Student: A tryptophan lies among the aromatic side chains lining the site on this target, a bacterial peptidyl-prolyl cis-trans isomerase.

The target sequence is: MVSFSCQFIGTLMYRNYRFFVFLSLLFFQNLALADQTDTPLTGKEYLKQNAEREGVIVTRSGLQYEILQSGDGATPRRRDRVVAHYRGTFIDGKEFDSSFKRNKPLEFRTDQVIKGWGEALMLMKEGDKWRLHIPYKLGYGKDGYGPIPPKSVLIFEVELLEVKR

The starting minibinder, 66 residues long, is: MNEEKAEEYGEKIEKLFKEFKNTLGGLFLYYYYKKLYKKNKKFSEEELEELKEVLEDFIKYVKSLQ

How do they meet?

Tutor: The structures and effects on binding are a prediction model's presumably reasonable guesses, not measurements. That tryptophan is target Trp117, in a hydrophobic pocket occupied by the binder's second helix. The third helix faces a rim bearing target Arg81 and Arg109. Each step mutates the reference, meaning the best design so far, and is compared with it.

Student: What does L24R do in the second helix?

Tutor: Binder Leu24 nestles against target Tyr86, Trp117 and Phe156, with a backbone hydrogen bond to Asp97. Arginine brings a large predicted loss. The binder can no longer be placed reliably, probably because this greasy pocket accommodates charge poorly.

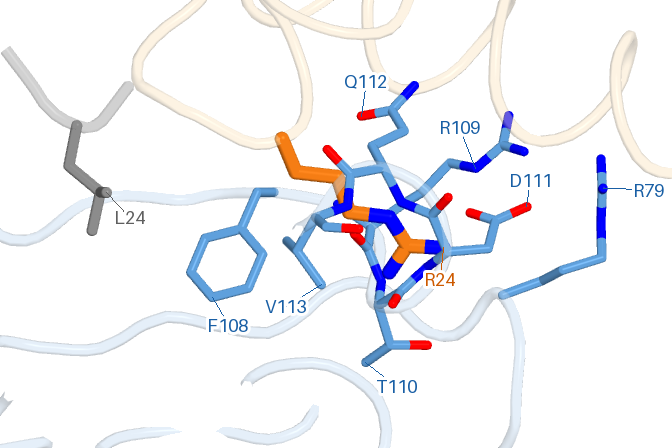
L24R is overlaid on the earlier design's pose near target Arg79, Phe108 and Arg109, with the old side chain gray, the new one orange and target residues blue. Each close-up shows one of several predicted models, with close polar atoms joined by dashes; the description keeps to bonds found in a majority of the models.

Student: What about L27I, a turn further along?

Tutor: Binder Leu27 rests against target Pro147 and Ile148. Computed binding goes down sharply. Isoleucine touches target Tyr140, Tyr145 and Pro147 but misses Ile148, suggesting that shape matters as well as hydrophobicity.

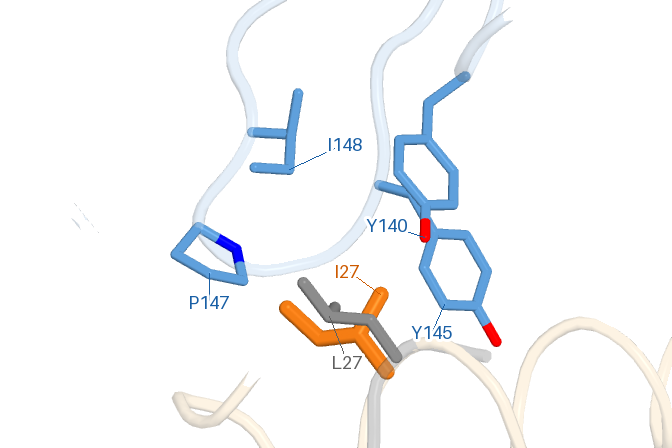
L27I is shown with target Tyr140, Tyr145, Pro147 and Ile148.

Student: And L27P, replacing the same leucine?

Tutor: This is predicted to diminish binding greatly. Proline meets target Tyr145 and Pro147, but it is shorter and lacks a backbone NH, so it may both underfill the space and strain the helix.

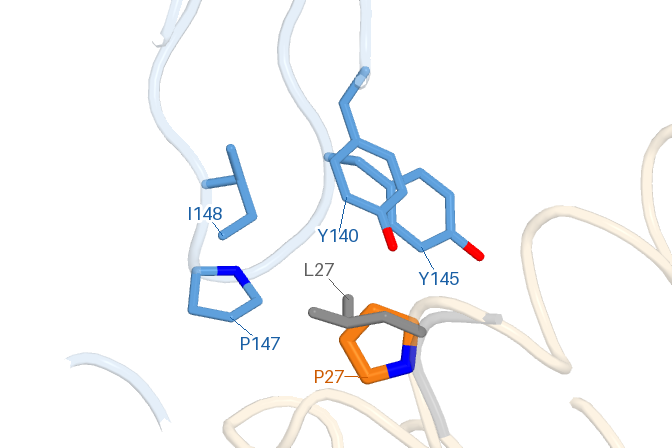
L27P is shown with target Tyr140, Tyr145, Pro147 and Ile148.

Student: How does L29V/I59E fare?

Tutor: Binder Leu29 only grazes target Gln112, while Ile59, in the binder's third helix, has no consistent target contact. Computed binding goes up, and this becomes the reference. Neither new side chain holds onto the target, but binder Leu24 now reaches target Leu106, and binder Leu27 and Ser64 gain backbone hydrogen bonds to target Tyr140 and Lys104, respectively. The helices may settle differently, though neither mutation can be credited alone.

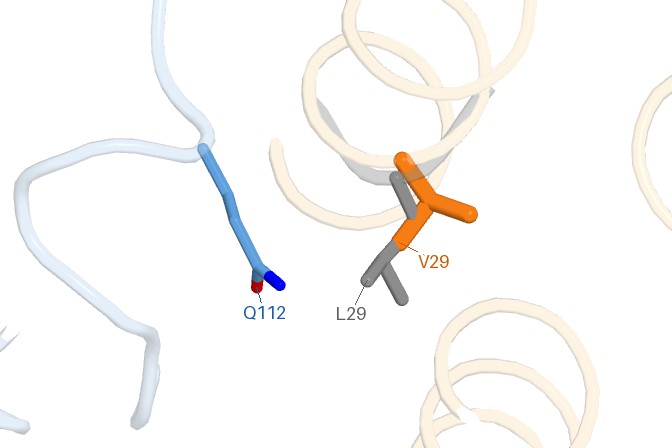
L29V is shown beside target Gln112.

Student: What happens with L27V/L65F?

Tutor: Binder Leu27 now lies against target Tyr140 and Ile148, and Leu65, near the binder's end, meets target Arg102. The predicted loss is large. Phenylalanine keeps the arginine contact, while valine touches target Tyr140 and Pro147 but loses Ile148 and the hydrogen bond. Valine's short reach is a plausible cause, although this step doesn't isolate it.

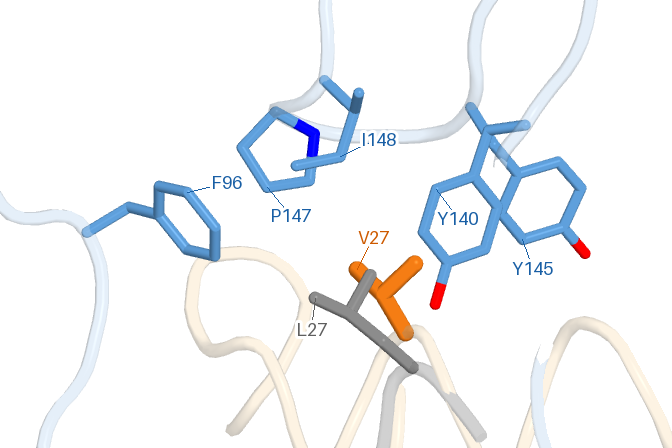
L27V is shown with target Tyr140, Pro147 and Ile148.

Student: And L27K, at that spot by target Tyr140 and Ile148?

Tutor: Computed binding drops steeply, and no dependable arrangement of the complex emerges. Lysine has length, but its charge probably suits this nonpolar patch poorly.

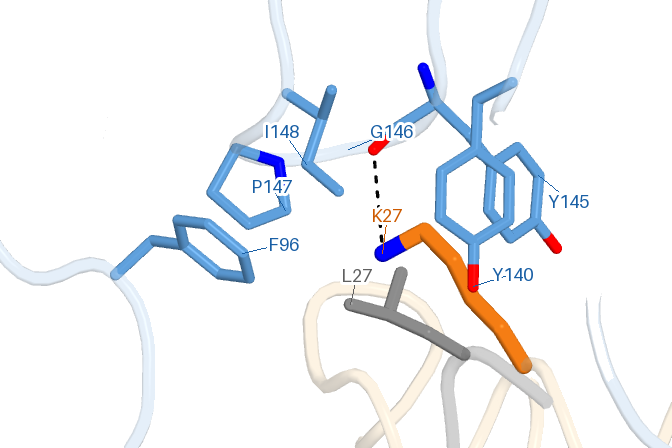
L27K is shown with target Phe96, Tyr140, Pro147 and Ile148.

Student: What does E50Y do in the third helix?

Tutor: Binder Glu50 forms a salt bridge with target Arg109. Replacing it is predicted to diminish binding greatly. Tyrosine only brushes that arginine, so the missing charge pair is the likely cost.

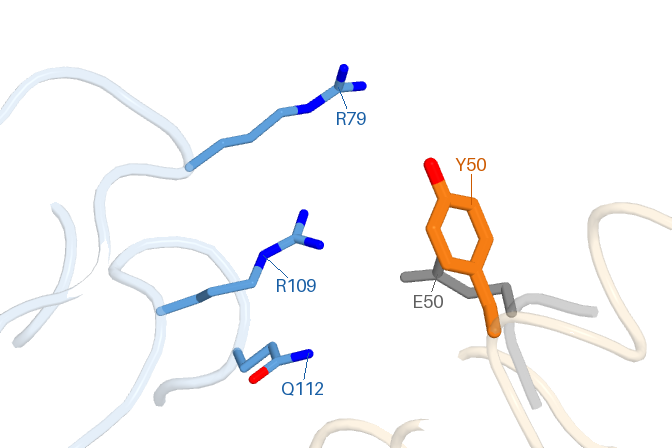
E50Y is shown with target Arg79, Arg109 and Gln112.

Student: How about G25M in the second helix?

Tutor: Binder Gly25 makes only glancing contact with target Tyr86 and Leu106. Methionine is predicted to boost binding, and it joins L29V/I59E in the reference. It lies against target Leu106, plausibly filling empty space, and it also favors a helix more than glycine does. Elsewhere, binder Leu27 reaches target Phe96, and binder Glu50 and Glu53 gain salt bridges to target Arg79 and Arg81, respectively, though binder Ser64 loses its hydrogen bond.

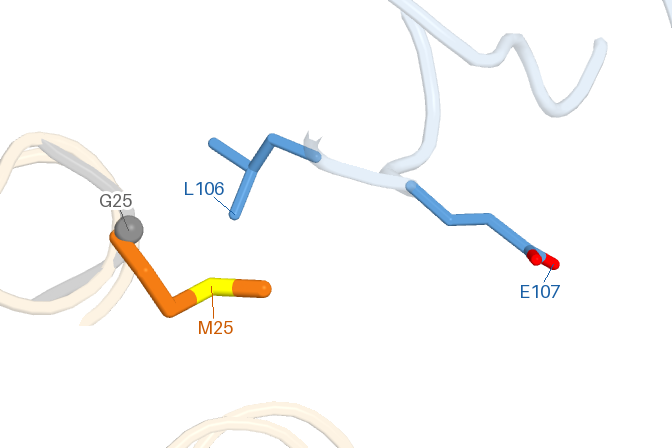
G25M is shown with target Leu106 and Glu107.

Student: What about T23Y, in the loop before that helix?

Tutor: Binder Thr23 skims target Asp97. Computed binding goes down. Tyrosine reaches target Arg102, but binder Leu27 loses target Pro147, so a new contact at the rim may come at the pocket's expense.

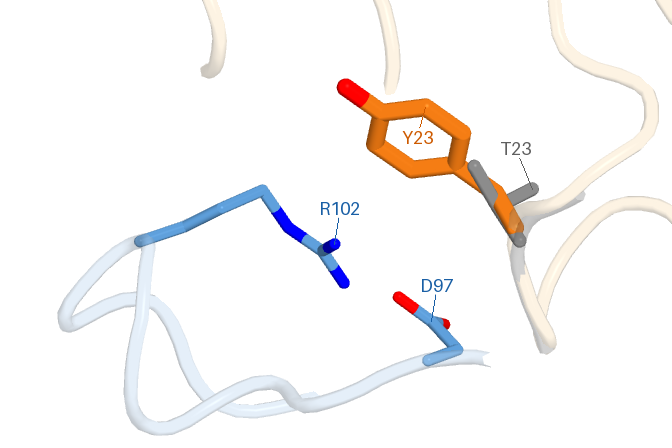
T23Y is shown with target Asp97 and Arg102.

Student: How does Y31F/D57E compare?

Tutor: Binder Tyr31 sits against target Val113, Ile114 and Tyr140, and binder Asp57 pairs with target Arg81. Together the mutations bring a large predicted loss. Both new residues keep those partners, so their own contacts don't explain it. Nearby, binder Glu53 loses target Arg81 and Gln112, and binder Val54 also loses Gln112. Either the missing hydroxyl or the longer acid could be responsible.

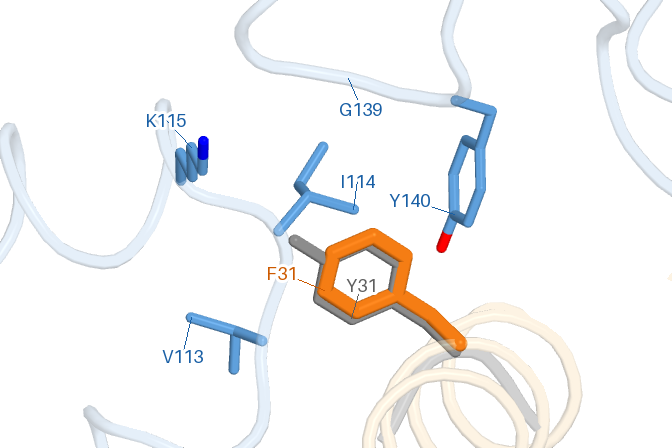
Y31F is shown with target Val113, Ile114 and Tyr140.

Student: And N22H/F28Y?

Tutor: Binder Asn22, in the loop, lightly touches target Phe96, Asp97 and Pro147, while binder Phe28 tucks against target Phe108, Val113 and Trp117. Computed binding falls sharply, and the binder's placement becomes uncertain. Burying a hydroxyl in the pocket could be costly, but the histidine may contribute too.

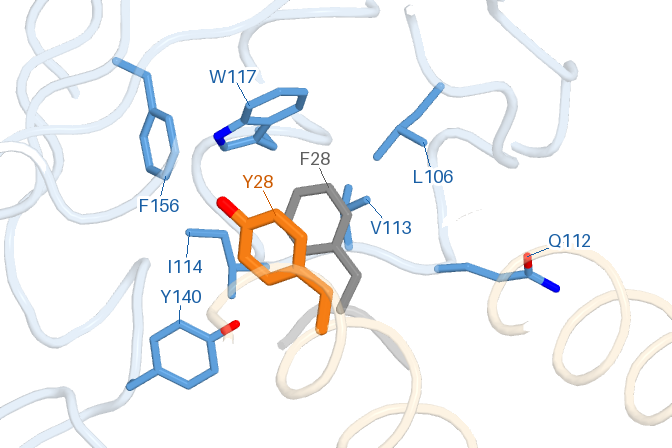
F28Y is shown with target Val113, Ile114, Trp117 and Tyr140.

Student: What comes of Y32W/L65G?

Tutor: Binder Tyr32 leans on target Gln112, and binder Leu65 now only grazes target Arg102. The pair is predicted to diminish binding greatly. The replacements make similar contacts, but binder Phe28 loses target Phe108, and binder Glu53 loses its hydrogen bond to target Gln112. Tryptophan might crowd its neighbors, or glycine might fray the helix end.

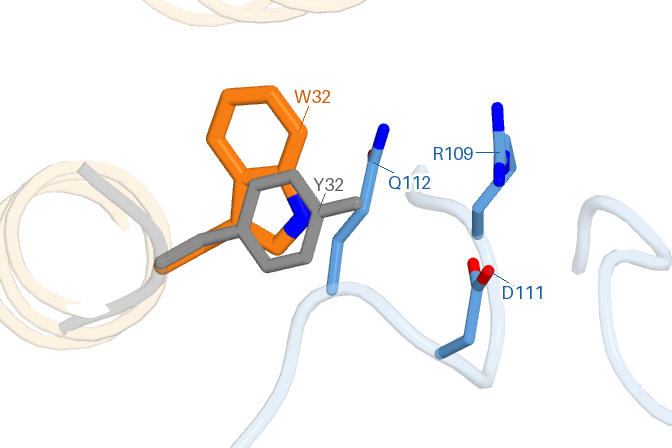
Y32W is shown with target Arg109, Asp111 and Gln112.

Student: What does L24I do?

Tutor: In this reference, binder Leu24 contacts target Tyr86, Leu106, Trp117 and Phe156. There is a large predicted loss. Isoleucine keeps target Tyr86, Phe156 and the backbone bond to Asp97, but misses Leu106 and Trp117. Branching closer to the backbone seems to fill the pocket less well.

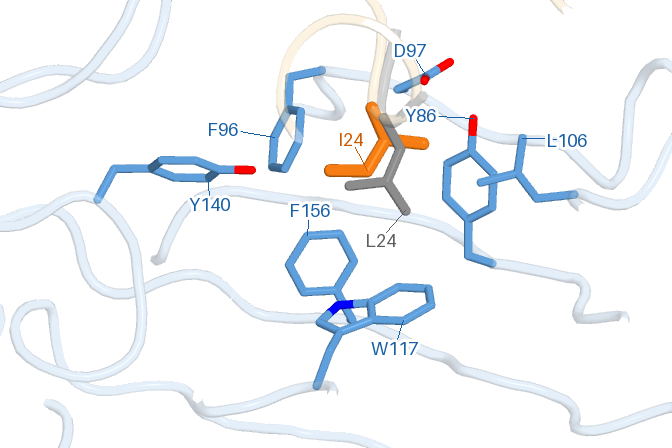
L24I is shown with target Tyr86, Asp97, Leu106, Trp117 and Phe156.

Student: And Y31E, replacing the ring beside target Val113, Ile114 and Tyr140?

Tutor: Computed binding goes far down. Of those partners, glutamate retains only Tyr140. It probably cannot cover the nonpolar surface as a ring does, and its charge prefers water.

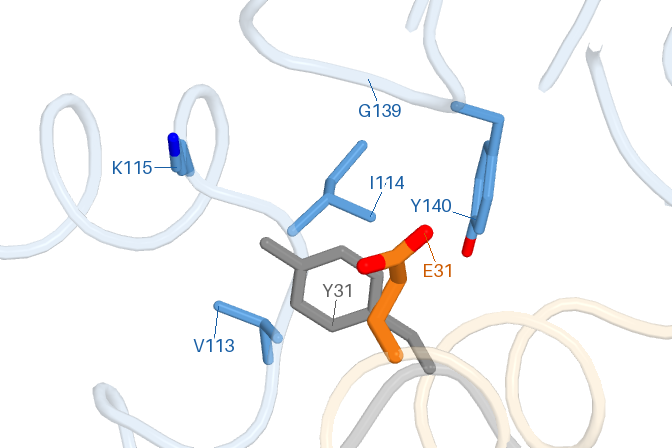
Y31E is shown with target Val113, Ile114 and Tyr140.

Student: How about F17M in the first helix?

Tutor: Binder Phe17 lies against target Tyr145 and Gly146. Computed binding is essentially unchanged, and the reference keeps phenylalanine. Methionine scarcely reaches target Tyr145, but binder Leu27 picks up that contact amid other shifts, which may compensate.

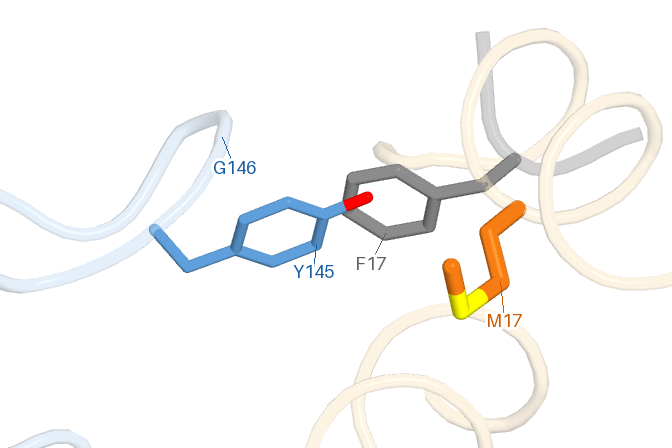
F17M is shown with target Tyr145 and Gly146.

Student: What happens with M25F/Y32F?

Tutor: Binder Met25 touches target Leu106, and binder Tyr32 touches target Gln112. The result is a predicted loss. Both contacts persist, yet binder Leu24, Leu27 and Phe28 lose target Leu106, Phe96 and Phe108, respectively. A rigid ring at position 25 may displace these neighbors, though the lost hydroxyl at 32 could also matter.

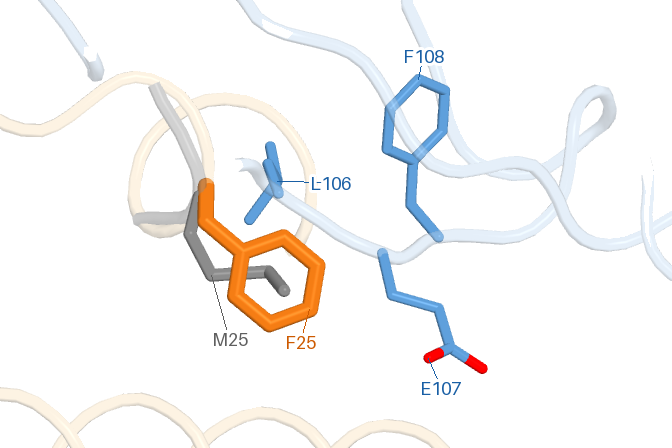
M25F is shown with target Leu106, Glu107 and Phe108.

Student: And F28M, where the ring meets target Phe108, Val113 and Trp117?

Tutor: That is predicted to diminish binding severely. Methionine keeps target Phe108 and Val113 but loses Trp117, and binder Leu27 loses its hydrogen bond to target Tyr140. A flexible chain seems a poor substitute for a flat ring beside the tryptophan.

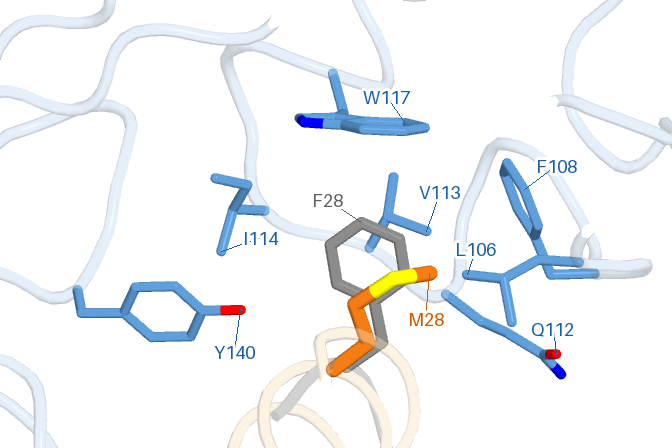
F28M is shown with target Phe108, Val113, Trp117 and Tyr140.

Student: What does E53K do in the third helix?

Tutor: Binder Glu53 forms salt bridges with target Arg81 and Arg109 and a hydrogen bond with Gln112. Computed binding goes down. Lysine finds no lasting partner on the target, presumably because the arginines repel it.

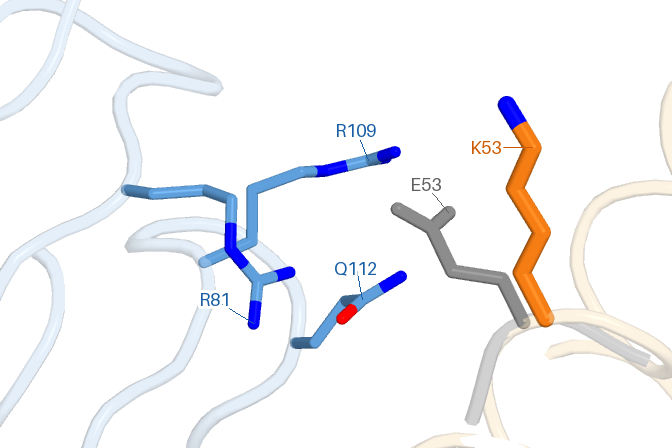
E53K is shown with target Arg81, Arg109 and Gln112.

Student: How does M25K/S64R fare?

Tutor: Binder Met25 rests on target Leu106, and binder Ser64 on target Lys104. The predicted loss is large. Lysine keeps target Leu106 and hydrogen-bonds to the backbone of Glu107, but sits near Arg81. Arginine makes a backbone hydrogen bond to target Lys104 while approaching its positive charge. Repulsion at either position may outweigh the new bonds.

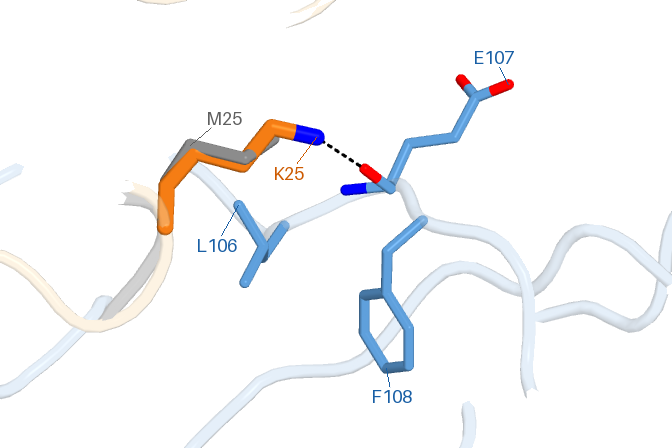
M25K is shown with target Leu106, Glu107 and Phe108.

Student: Which design comes out best overall?

Tutor: The reference carrying G25M/L29V/I59E, with a large predicted gain over the start and a confidently modelled interface.

Its sequence is: MNEEKAEEYGEKIEKLFKEFKNTLMGLFVYYYYKKLYKKNKKFSEEELEELKEVLEDFEKYVKSLQ

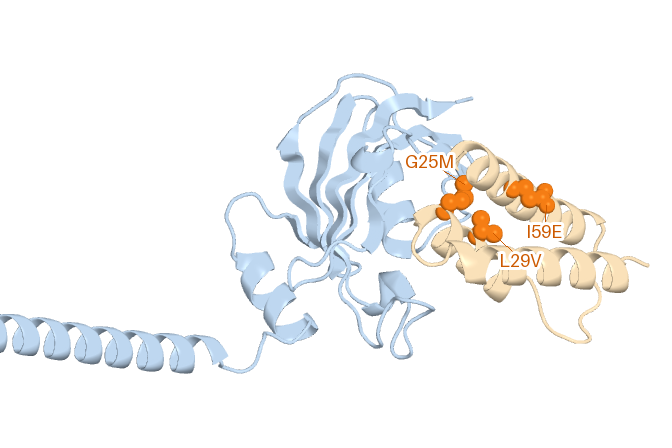
The final complex shows the target in pale blue and the binder in pale orange, with side chains that differ from the start as orange spheres.

Student: So what does this target want from a binder?

Tutor: The predictions favor a closely fitted hydrophobic face on the binder's second helix: Leu24 and Phe28 against target Trp117, binder Leu27 by target Pro147 and Ile148, and binder Tyr31 over target Val113 and Ile114. A flexible, nonpolar methionine at binder position 25 adds contact with target Leu106, while binder position 17 tolerates either phenylalanine or methionine.

On the third helix, they favor acidic Glu50, Glu53 and Asp57 facing the target's Arg79, Arg81 and Arg109. They disfavor charges in the pocket, positive side chains by the basic rim, and the loss of the ring at binder position 28 or 31. At positions 24 and 27, they favor leucine itself, even over isoleucine.